Side-chain swaps in a minibinder against a Parcubacteria HEPN domain protein

The target is a Cthe-2314-like HEPN domain-containing protein from the Parcubacteria group, and the sequence here may be just one domain of it. Its binding site is mostly helical, with a nonpolar stretch bordered by charged side chains.

Target sequence: MQKKLNNKTLTPKQLESKIWKRLKRIDKLNFLESYAVFMGKVQIIEMALKNILINKYKYEEDRIEKWTLDGLIRELKRLKLRGDFTSLLEELKDYRNYIAHDLLADYALMKKLFGTKADRLSWKRLRQGLFIVEKTIQVHDFLMENTNAKT

Starting minibinder, 94 residues: MNIIRKANELFDKIEDVLRKFREILEEYEKRYGESSEEVKEKYVKYALDFLMFFTKKLSSASSIEELLEFLEKILERLREDYEEFKEFVEERER

The two are predicted to dock like this:
């Protein structure tokens, strides 16, 4: 049985299955709890990106300490980090911007006006975000495990 | 990478406690066949408190080490809240 050993050869189907398995663990959480999970995982990604800048590109920690997700992605694109990963980060950024700033207020207003229809639409957006942030974590971990530290 | 993986592992534990929290509510509602307004209101209060504490703490982290510290504090607080909610529900069953 070679399931552990195939991290370095993870196929798109294996990646998707791993993402769905992890999302299954939280499928019973309420909307507010799921919102918090999304926001927390975005924070983990932000710190992972800072870690890349510090360790791979030798940035000073205090220089980038206050950078936002937007700024981190722009700099990694300028440094020509893999386009497939930075494209995924751009998608995550779009979900983070909507979810952080608009989704909760929209949910409260739409719930008052439309009831269960608003629930379905707001959940769809949040679940899409949860998928994207989990995918981002898994892709990041795969890339870091398959890239030797190079100076 | 060990530090980021450790943050993910702590987050998994937080998710596990949140799931257990939800399971208490689901088991109560299944057993008694109705929604207790008191139990629902208590659950919602804990969920709101978690959201506010969680987002405030995580947004204030300036390093991965602080993130780990805050995740540990969040997990500890959530475990305490879980035990309080569990006790609250058990008292209503008596």
């Amino acid at each position: 049985m070679q399931k552990k050993l195939n991290n370095k050869t993870l196929t798109p189907k294996q990646l998707e299955s791993k993402i769905w398995k992890r999302l299954k663990r939280i499928d019973k959480l309420n909307f507010l709890e799921s919102y918090a999970v999304f926001m927390g995982k975005v924070q983990i990604i932000e710190m992972a990106l800072k870690n890349i800048l510090i360790n791979k590109y030798k940035y000073e920690e205090d220089r980038i300490e206050k950078w936002t997700l937007d700024g981190l992605i722009r700099e990694l694109k300028r440094l020509k980090l893999r386009g497939d990963f930075t494209s995924l980060l751009e998608e995550l950024k779009d979900y983070r911007n909507y979810i952080a700033h608009d989704l909760l207020a929209d949910y409260a207003l739409m719930k008052k006006l439309f009831g269960t229809k608003a629930d379905r639409l707001s959940w769809k957006r949040l679940r899409q975000g949860l998928f994207i942030v989990e995918k981002t974590i898994q892709v990041h971990d795969f890339l870091m495990e398959n890239t030797n530290a190079k100076t | 990478m060990n530090i980021i993986r450790k943050a993910n592992e702590l987050f998994d534990k937080i998710e596990d406690v949140l799931r257990k929290f939800r399971e208490i509510l689901e088991e109560y509602e299944k057993r008694y066949g109705e929604s207790s307004e008191e139990v629902k209101e208590k659950y919602v209060k804990y969920a709101l408190d978690f959201l506010m504490f969680f987002t405030k703490k995580l947004s204030s982290a300036s390093s991965i080490e602080e993130l780990l510290e805050f995740l540990e504090k969040i997990l500890e607080r959530l475990r305490e809240d879980y035990e309080e909610f569990k006790e609250f529900v058990e008292e209503r069953e008596r």

All structures here are predicted, and every verdict on binding is computed from their interfaces rather than measured. Each variant is made from the best design so far, called the working design, and compared with it. Swaps always name binder residues.

What does R22Q do in the binder's first helix, where the arginine rests against target K28? Predicted affinity increases, and the swap enters the working design. Glutamine keeps the K28 contact, although binder L58 loses target G40. Removing a positive charge beside a lysine probably eases repulsion.

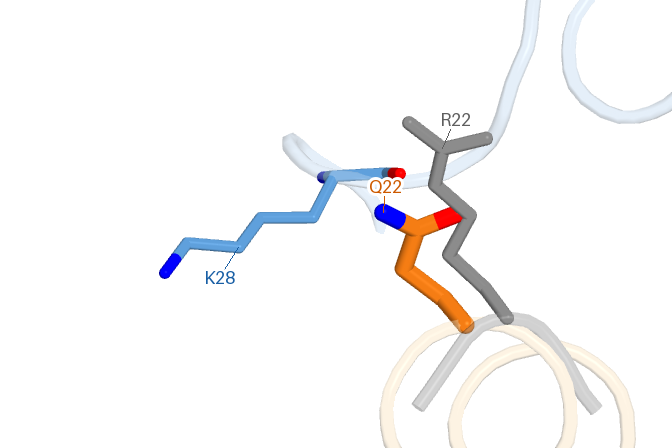
R22Q beside target K28, with the old side chain in gray, the new one in orange and the target's residues in blue. Throughout, dashed lines are the polar contacts of just the one model drawn; the discussion ignores those that don't recur across predictions.

Binder R19, also in helix 1, lies against target R25 and hydrogen bonds to its backbone. How does R19D fare? It is predicted to bind worse. Aspartate only grazes target R25, K28 and L29. Its charge suits this basic patch, but it is short and cannot donate the backbone hydrogen bond, which likely matters more.

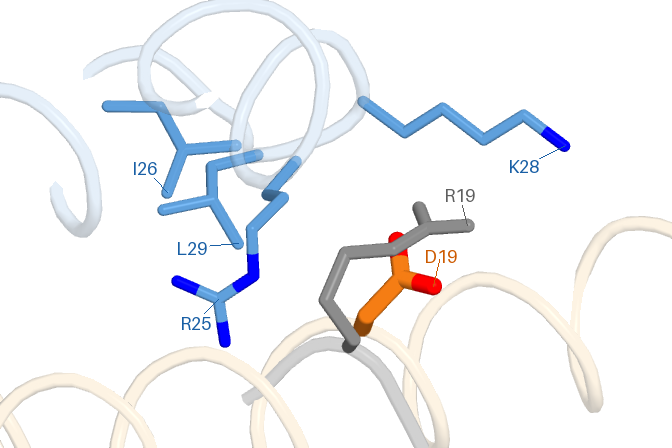
R19D with target R25, I26, K28 and L29.

What follows from A7M, at a helix 1 alanine that just brushes target I44? The swap is computed to be unfavorable. Methionine makes only faint contact with target I44 and M47, while binder L67 trades target I44 for Q43. The longer side chain seems to disturb a neighbor without settling into place itself.

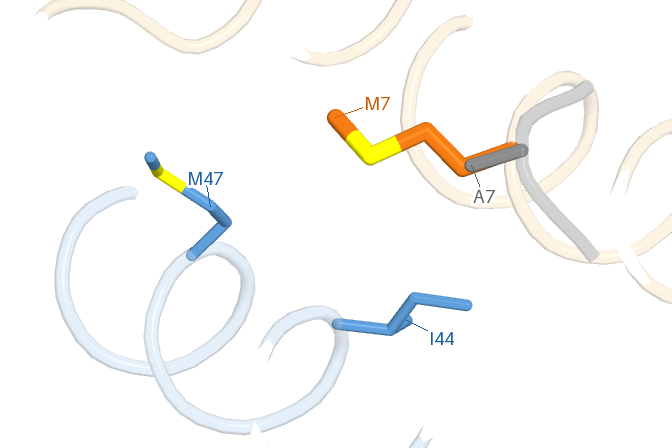
A7M near target I44 and M47.

In helix 1, binder D12 forms salt bridges with target R22 and R25, plus a backbone hydrogen bond to R25. What is the effect of D12K? Predicted affinity decreases. Lysine keeps the backbone bond and lies along R25, but both salt bridges vanish. The arginine pair probably needs a negative partner.

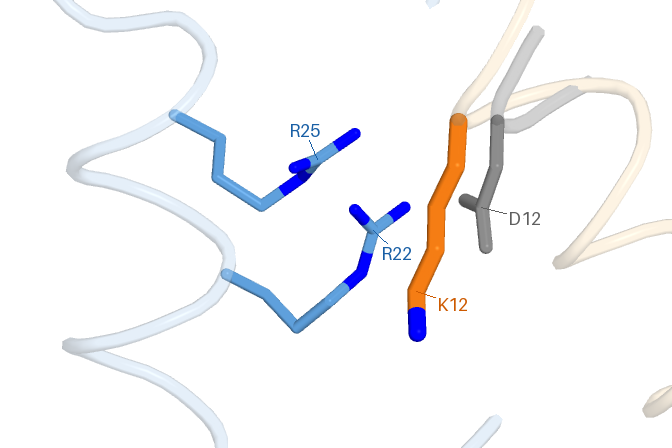
D12K opposite target R22 and R25.

How does A7L+R19K+S62H compare? Binder A7 lightly touches target I44, binder R19 hydrogen bonds to the backbone of target R25, and binder S62, in the loop after helix 2, meets target E65. This variant is predicted to bind better and becomes the working design. L7 nestles against target I44 and M47, K19 keeps the backbone bond despite the nearby like charge, and H62 contacts target E65 and K66 and makes a backbone hydrogen bond with target K50. Binder L58 and A61 also gain contact with target Q43. Fuller nonpolar packing and a better anchored loop may both help, but no swap can be credited alone.

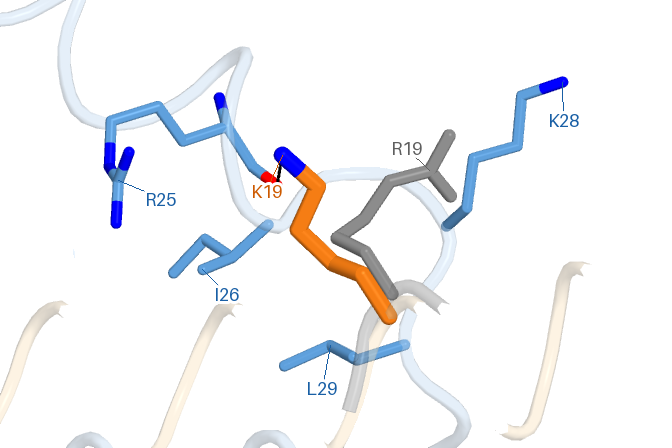
R19K with target R25, I26, K28 and L29.

Binder E15 in helix 1 forms salt bridges with target R25 and K41, binder Q22 touches target K28, and binder L67 in helix 3 covers target Q43, I44 and M47. What comes of E15Q+Q22Y+L67I? Predicted affinity decreases sharply. Q15 touches target I26 and V37 but has no salt bridges, Y22 still meets K28, and I67 retains only M47. Lost charge pairing and thinner packing are both plausible causes.

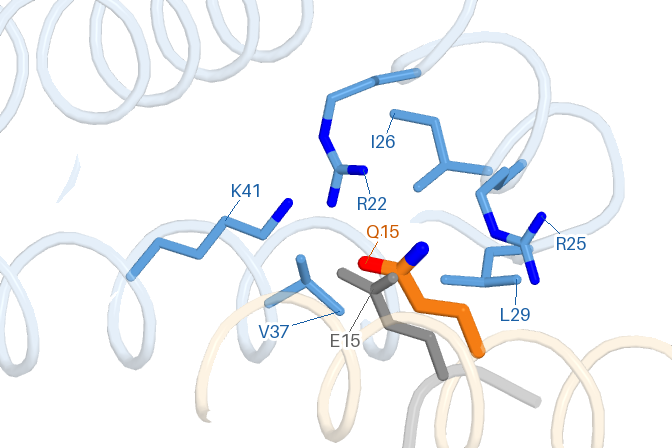
E15Q among target R22, R25, I26, L29, V37 and K41.

What happens with H62M, given the loop histidine's contacts with target K50, E65 and K66? The variant is predicted to bind worse. Methionine merely skims target M47, K50 and E65. The backbone bond with K50 disappears, as does the one between binder A61 and target Q43, suggesting that histidine helps hold the loop against this polar edge.

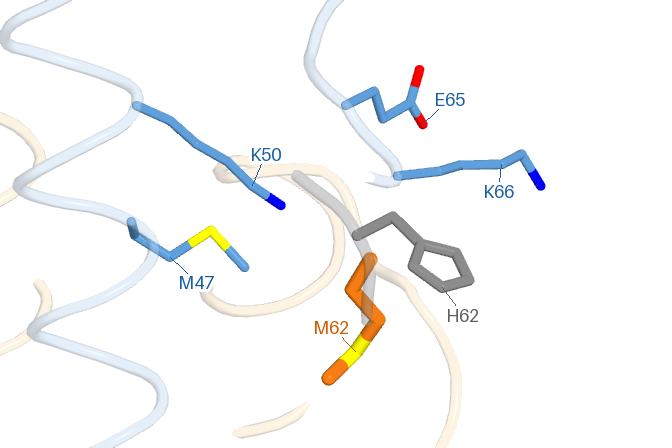
H62M with target M47, K50, E65 and K66.

Binder I4 in helix 1 sits against target M47, A48 and H140, binder L48 in helix 2 against target L32, and binder L67 against target Q43, I44 and M47. Where does I4A+L48E+L67N lead? The combination is computed to be strongly unfavorable. A4 hardly reaches the target and N67 keeps only M47, while E48 gains a salt bridge with target K111. Binder K19 also lets go of target R25. The new charge pair apparently cannot repay so much lost packing, though the swaps' separate costs are unknown.

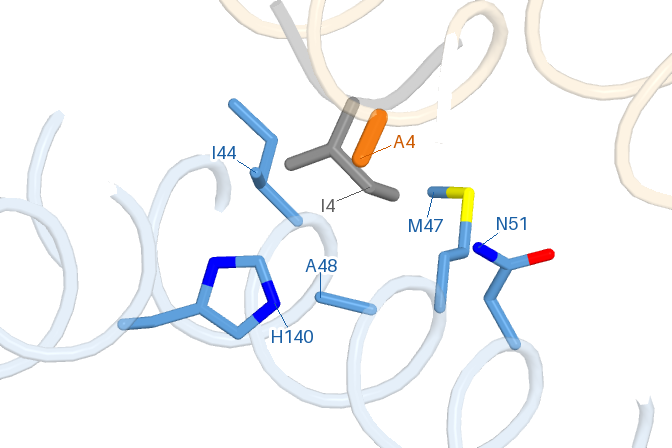
I4A with target I44, M47, A48, N51 and H140.

What does adding a hydroxyl through F50Y do, where the helix 2 phenylalanine lies on target A36? The variant is predicted to bind far worse. No reliable placement of the binder emerges, so its new contacts are unknown. One possibility is that the hydroxyl finds neither room nor a hydrogen bond partner on this nonpolar surface.

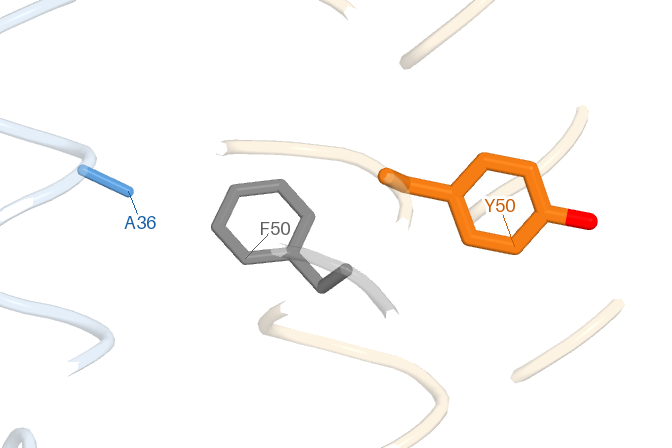
F50Y with target A36.

Binder D12 pairs with both target R22 and R25. How does D12E, with the same charge on a longer side chain, perform? Predicted affinity decreases. Glutamate keeps a salt bridge with target R22 but loses all contact with R25. Aspartate's shorter reach appears to position the charge where both arginines can share it.

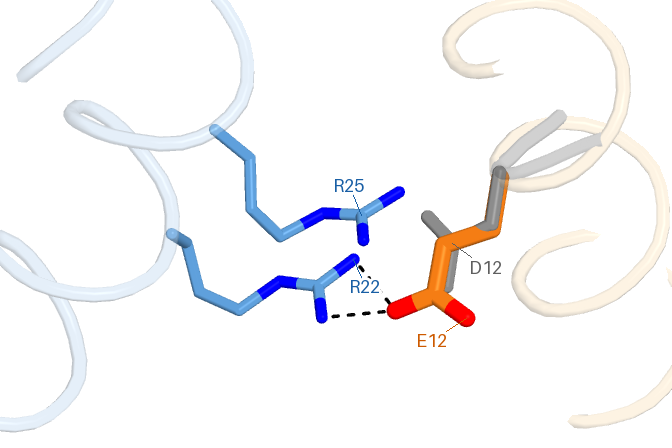
D12E opposite target R22 and R25.

What is the result of I4Y+M52Y+H62K? Binder I4 contacts target M47, A48 and H140, binder M52 in helix 2 has no consistent target partner, and binder H62 engages target K50, E65 and K66. The set is computed to be highly unfavorable. Y4 gains a hydrogen bond to target N51 but leaves M47, Y52 still lacks a steady partner, and K62 forms a salt bridge with E65 while giving up K50 and K66. Those losses may outweigh the new polar bonds, and an effect of Y52 on the binder's fold cannot be excluded.

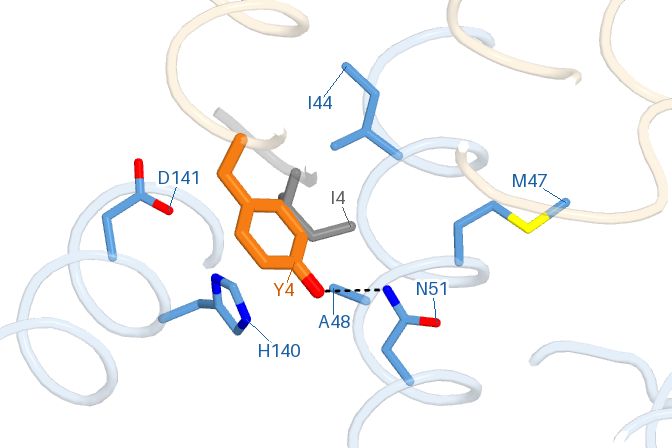
I4Y with target I44, M47, A48, N51, H140 and D141.

In helix 1, binder L18 fits against target L29 and E33. How does the interface respond to L18W? Predicted affinity decreases greatly, and the complex cannot be modelled with confidence. There are no dependable contacts to explain this, but tryptophan may be too bulky for the space leucine occupies.

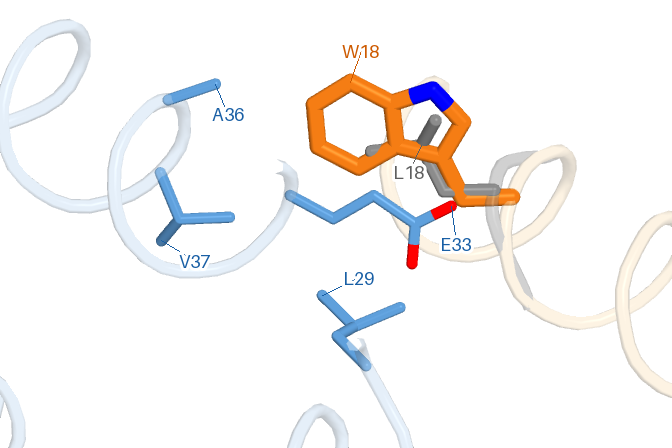
L18W with target L29, E33, A36 and V37.

What about F11I, which replaces a helix 1 ring spanning target V37, G40, K41 and I44? It is predicted to bind much worse. Isoleucine reaches only G40 and K41, and binder H62 and I64 lose contacts farther away. Glycine leaves a shallow hollow on a helix, which a broad ring probably covers better than a short, branched side chain.

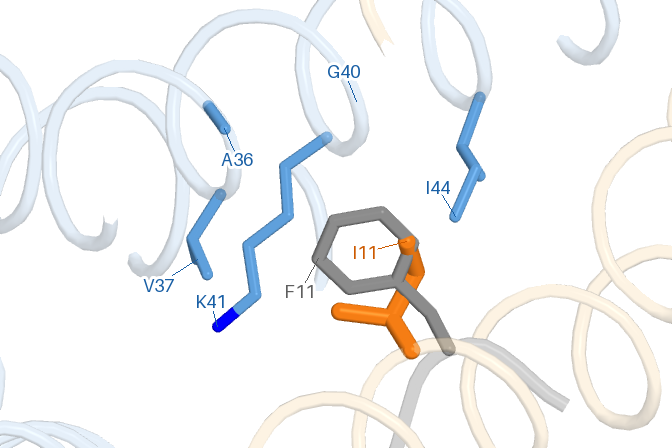
F11I over target A36, V37, G40, K41 and I44.

Binder S63, in the loop, makes glancing contact with target M47, E61 and E65. What does S63F bring? The swap is computed to be very unfavorable. The ring does lie against E61 and E65, but binder I4 loses target M47 and binder K19 loses its bond to the backbone of target R25. A large nonpolar group at this acidic edge may unsettle the rest of the interface.

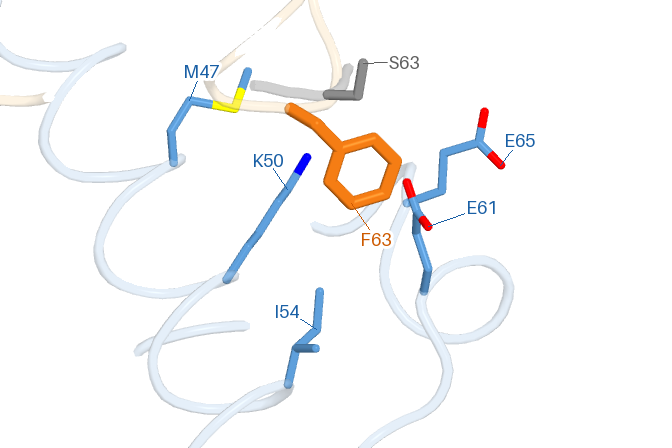
S63F with target M47, K50, I54, E61 and E65.

Binder K19 hydrogen bonds to the backbone of target R25, close to that arginine's positive charge. What does reversing the binder's charge with K19E do? Predicted affinity decreases steeply. Glutamate forms a salt bridge with R25 and touches target K28, but the backbone bond goes, along with the hydrogen bond from binder Y43 to target E33. As with aspartate here, losing a long hydrogen bond donor seems to outweigh complementary charge.

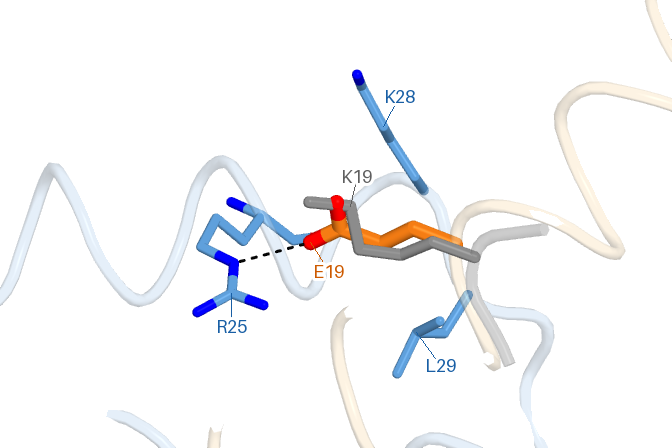
K19E beside target R25, K28 and L29.

How does L7I+D12P+L18F turn out? All lie in the binder's first helix, where L7 touches target I44 and M47, D12 pairs with target R22 and R25, and L18 meets target L29 and E33. The variant is predicted to bind far worse, and the binder shifts on the target. I7 now meets target K41 and I137, P12 has no stable contact, and F18 lies on target E33, A36 and V37. Proline removes the salt bridges and may distort the helix, though either of the other swaps could contribute.

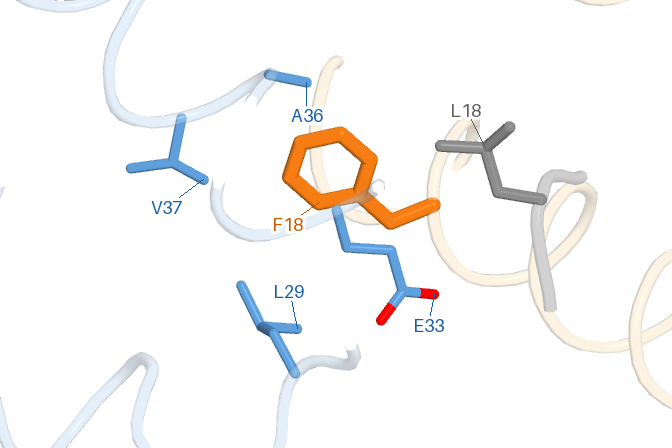
L18F with target L29, E33, A36 and V37, the old binder overlaid on the new pose.

The binder's loop serine S63 only skirts target M47, E61 and E65. What does S63T change? It is computed to be favorable and joins the working design. Threonine makes closer contact with E61 and E65, with nothing lost elsewhere. Its extra methyl group likely fills a little space while keeping the hydroxyl and avoiding phenylalanine's bulk.

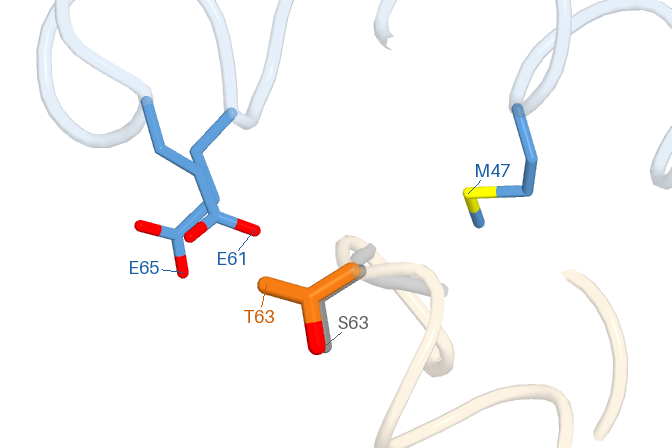
S63T near target M47, E61 and E65.

Binder L71, in helix 3, makes no lasting contact with the target. What is the effect of L71F? Predicted affinity increases, and the swap is kept. Phenylalanine reaches target I44, and binder T55 gains contact with target Y35. The larger side chain plausibly extends the nonpolar cluster that binder L7, F11 and L67 form around I44.

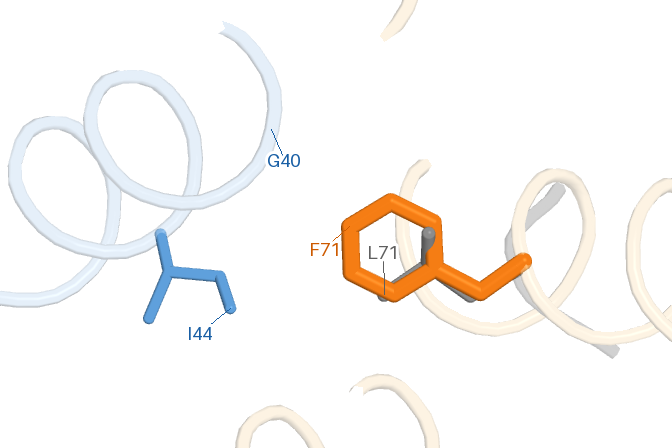
L71F near target G40 and I44.

The best design overall carries A7L+R19K+R22Q+S62H+S63T+L71F. It is predicted to bind far better than the starting design, and its interface is modelled with confidence.

Final sequence: MNIIRKLNELFDKIEDVLKKFQEILEEYEKRYGESSEEVKEKYVKYALDFLMFFTKKLSSAHTIEELLEFFEKILERLREDYEEFKEFVEERER

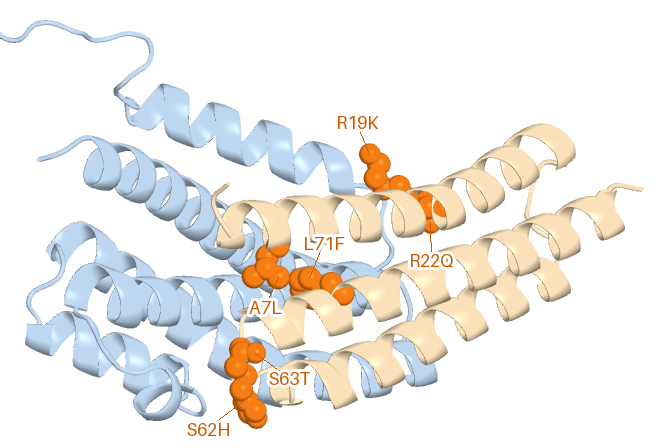
The whole final complex, with the target in pale blue, the binder in pale orange and side chains that differ from the start as orange spheres.

The predictions favor a closely fitted nonpolar face over the target's stretch from L29 to A48. On the binder, that means aliphatic side chains at I4, L7, L18 and L67 and phenylalanine at 11, 50 and 71, alongside the unvaried L51, F54 and L58. The evidence for I4, L7 and L67 rests on combined swaps, so it is less certain.

Around that face, they favor aspartate at binder position 12 for target R22 and R25, and probably glutamate at 15 for target R25 and K41. Binder position 19 does best with a long hydrogen bond donor for the backbone of target R25, and 22 with neutral glutamine beside target K28. In the binder's loop, H62 and T63 suit the charged edge around target E65.

The predictions argue against acids at binder position 19, a longer or positive side chain at 12, methionine at 7 or 62, large rings at 18 or 63, a hydroxyl on the ring at 50, and loss of the ring at 11. They favor modest additions that preserve the main contacts over new salt bridges gained at the expense of packing or backbone hydrogen bonds.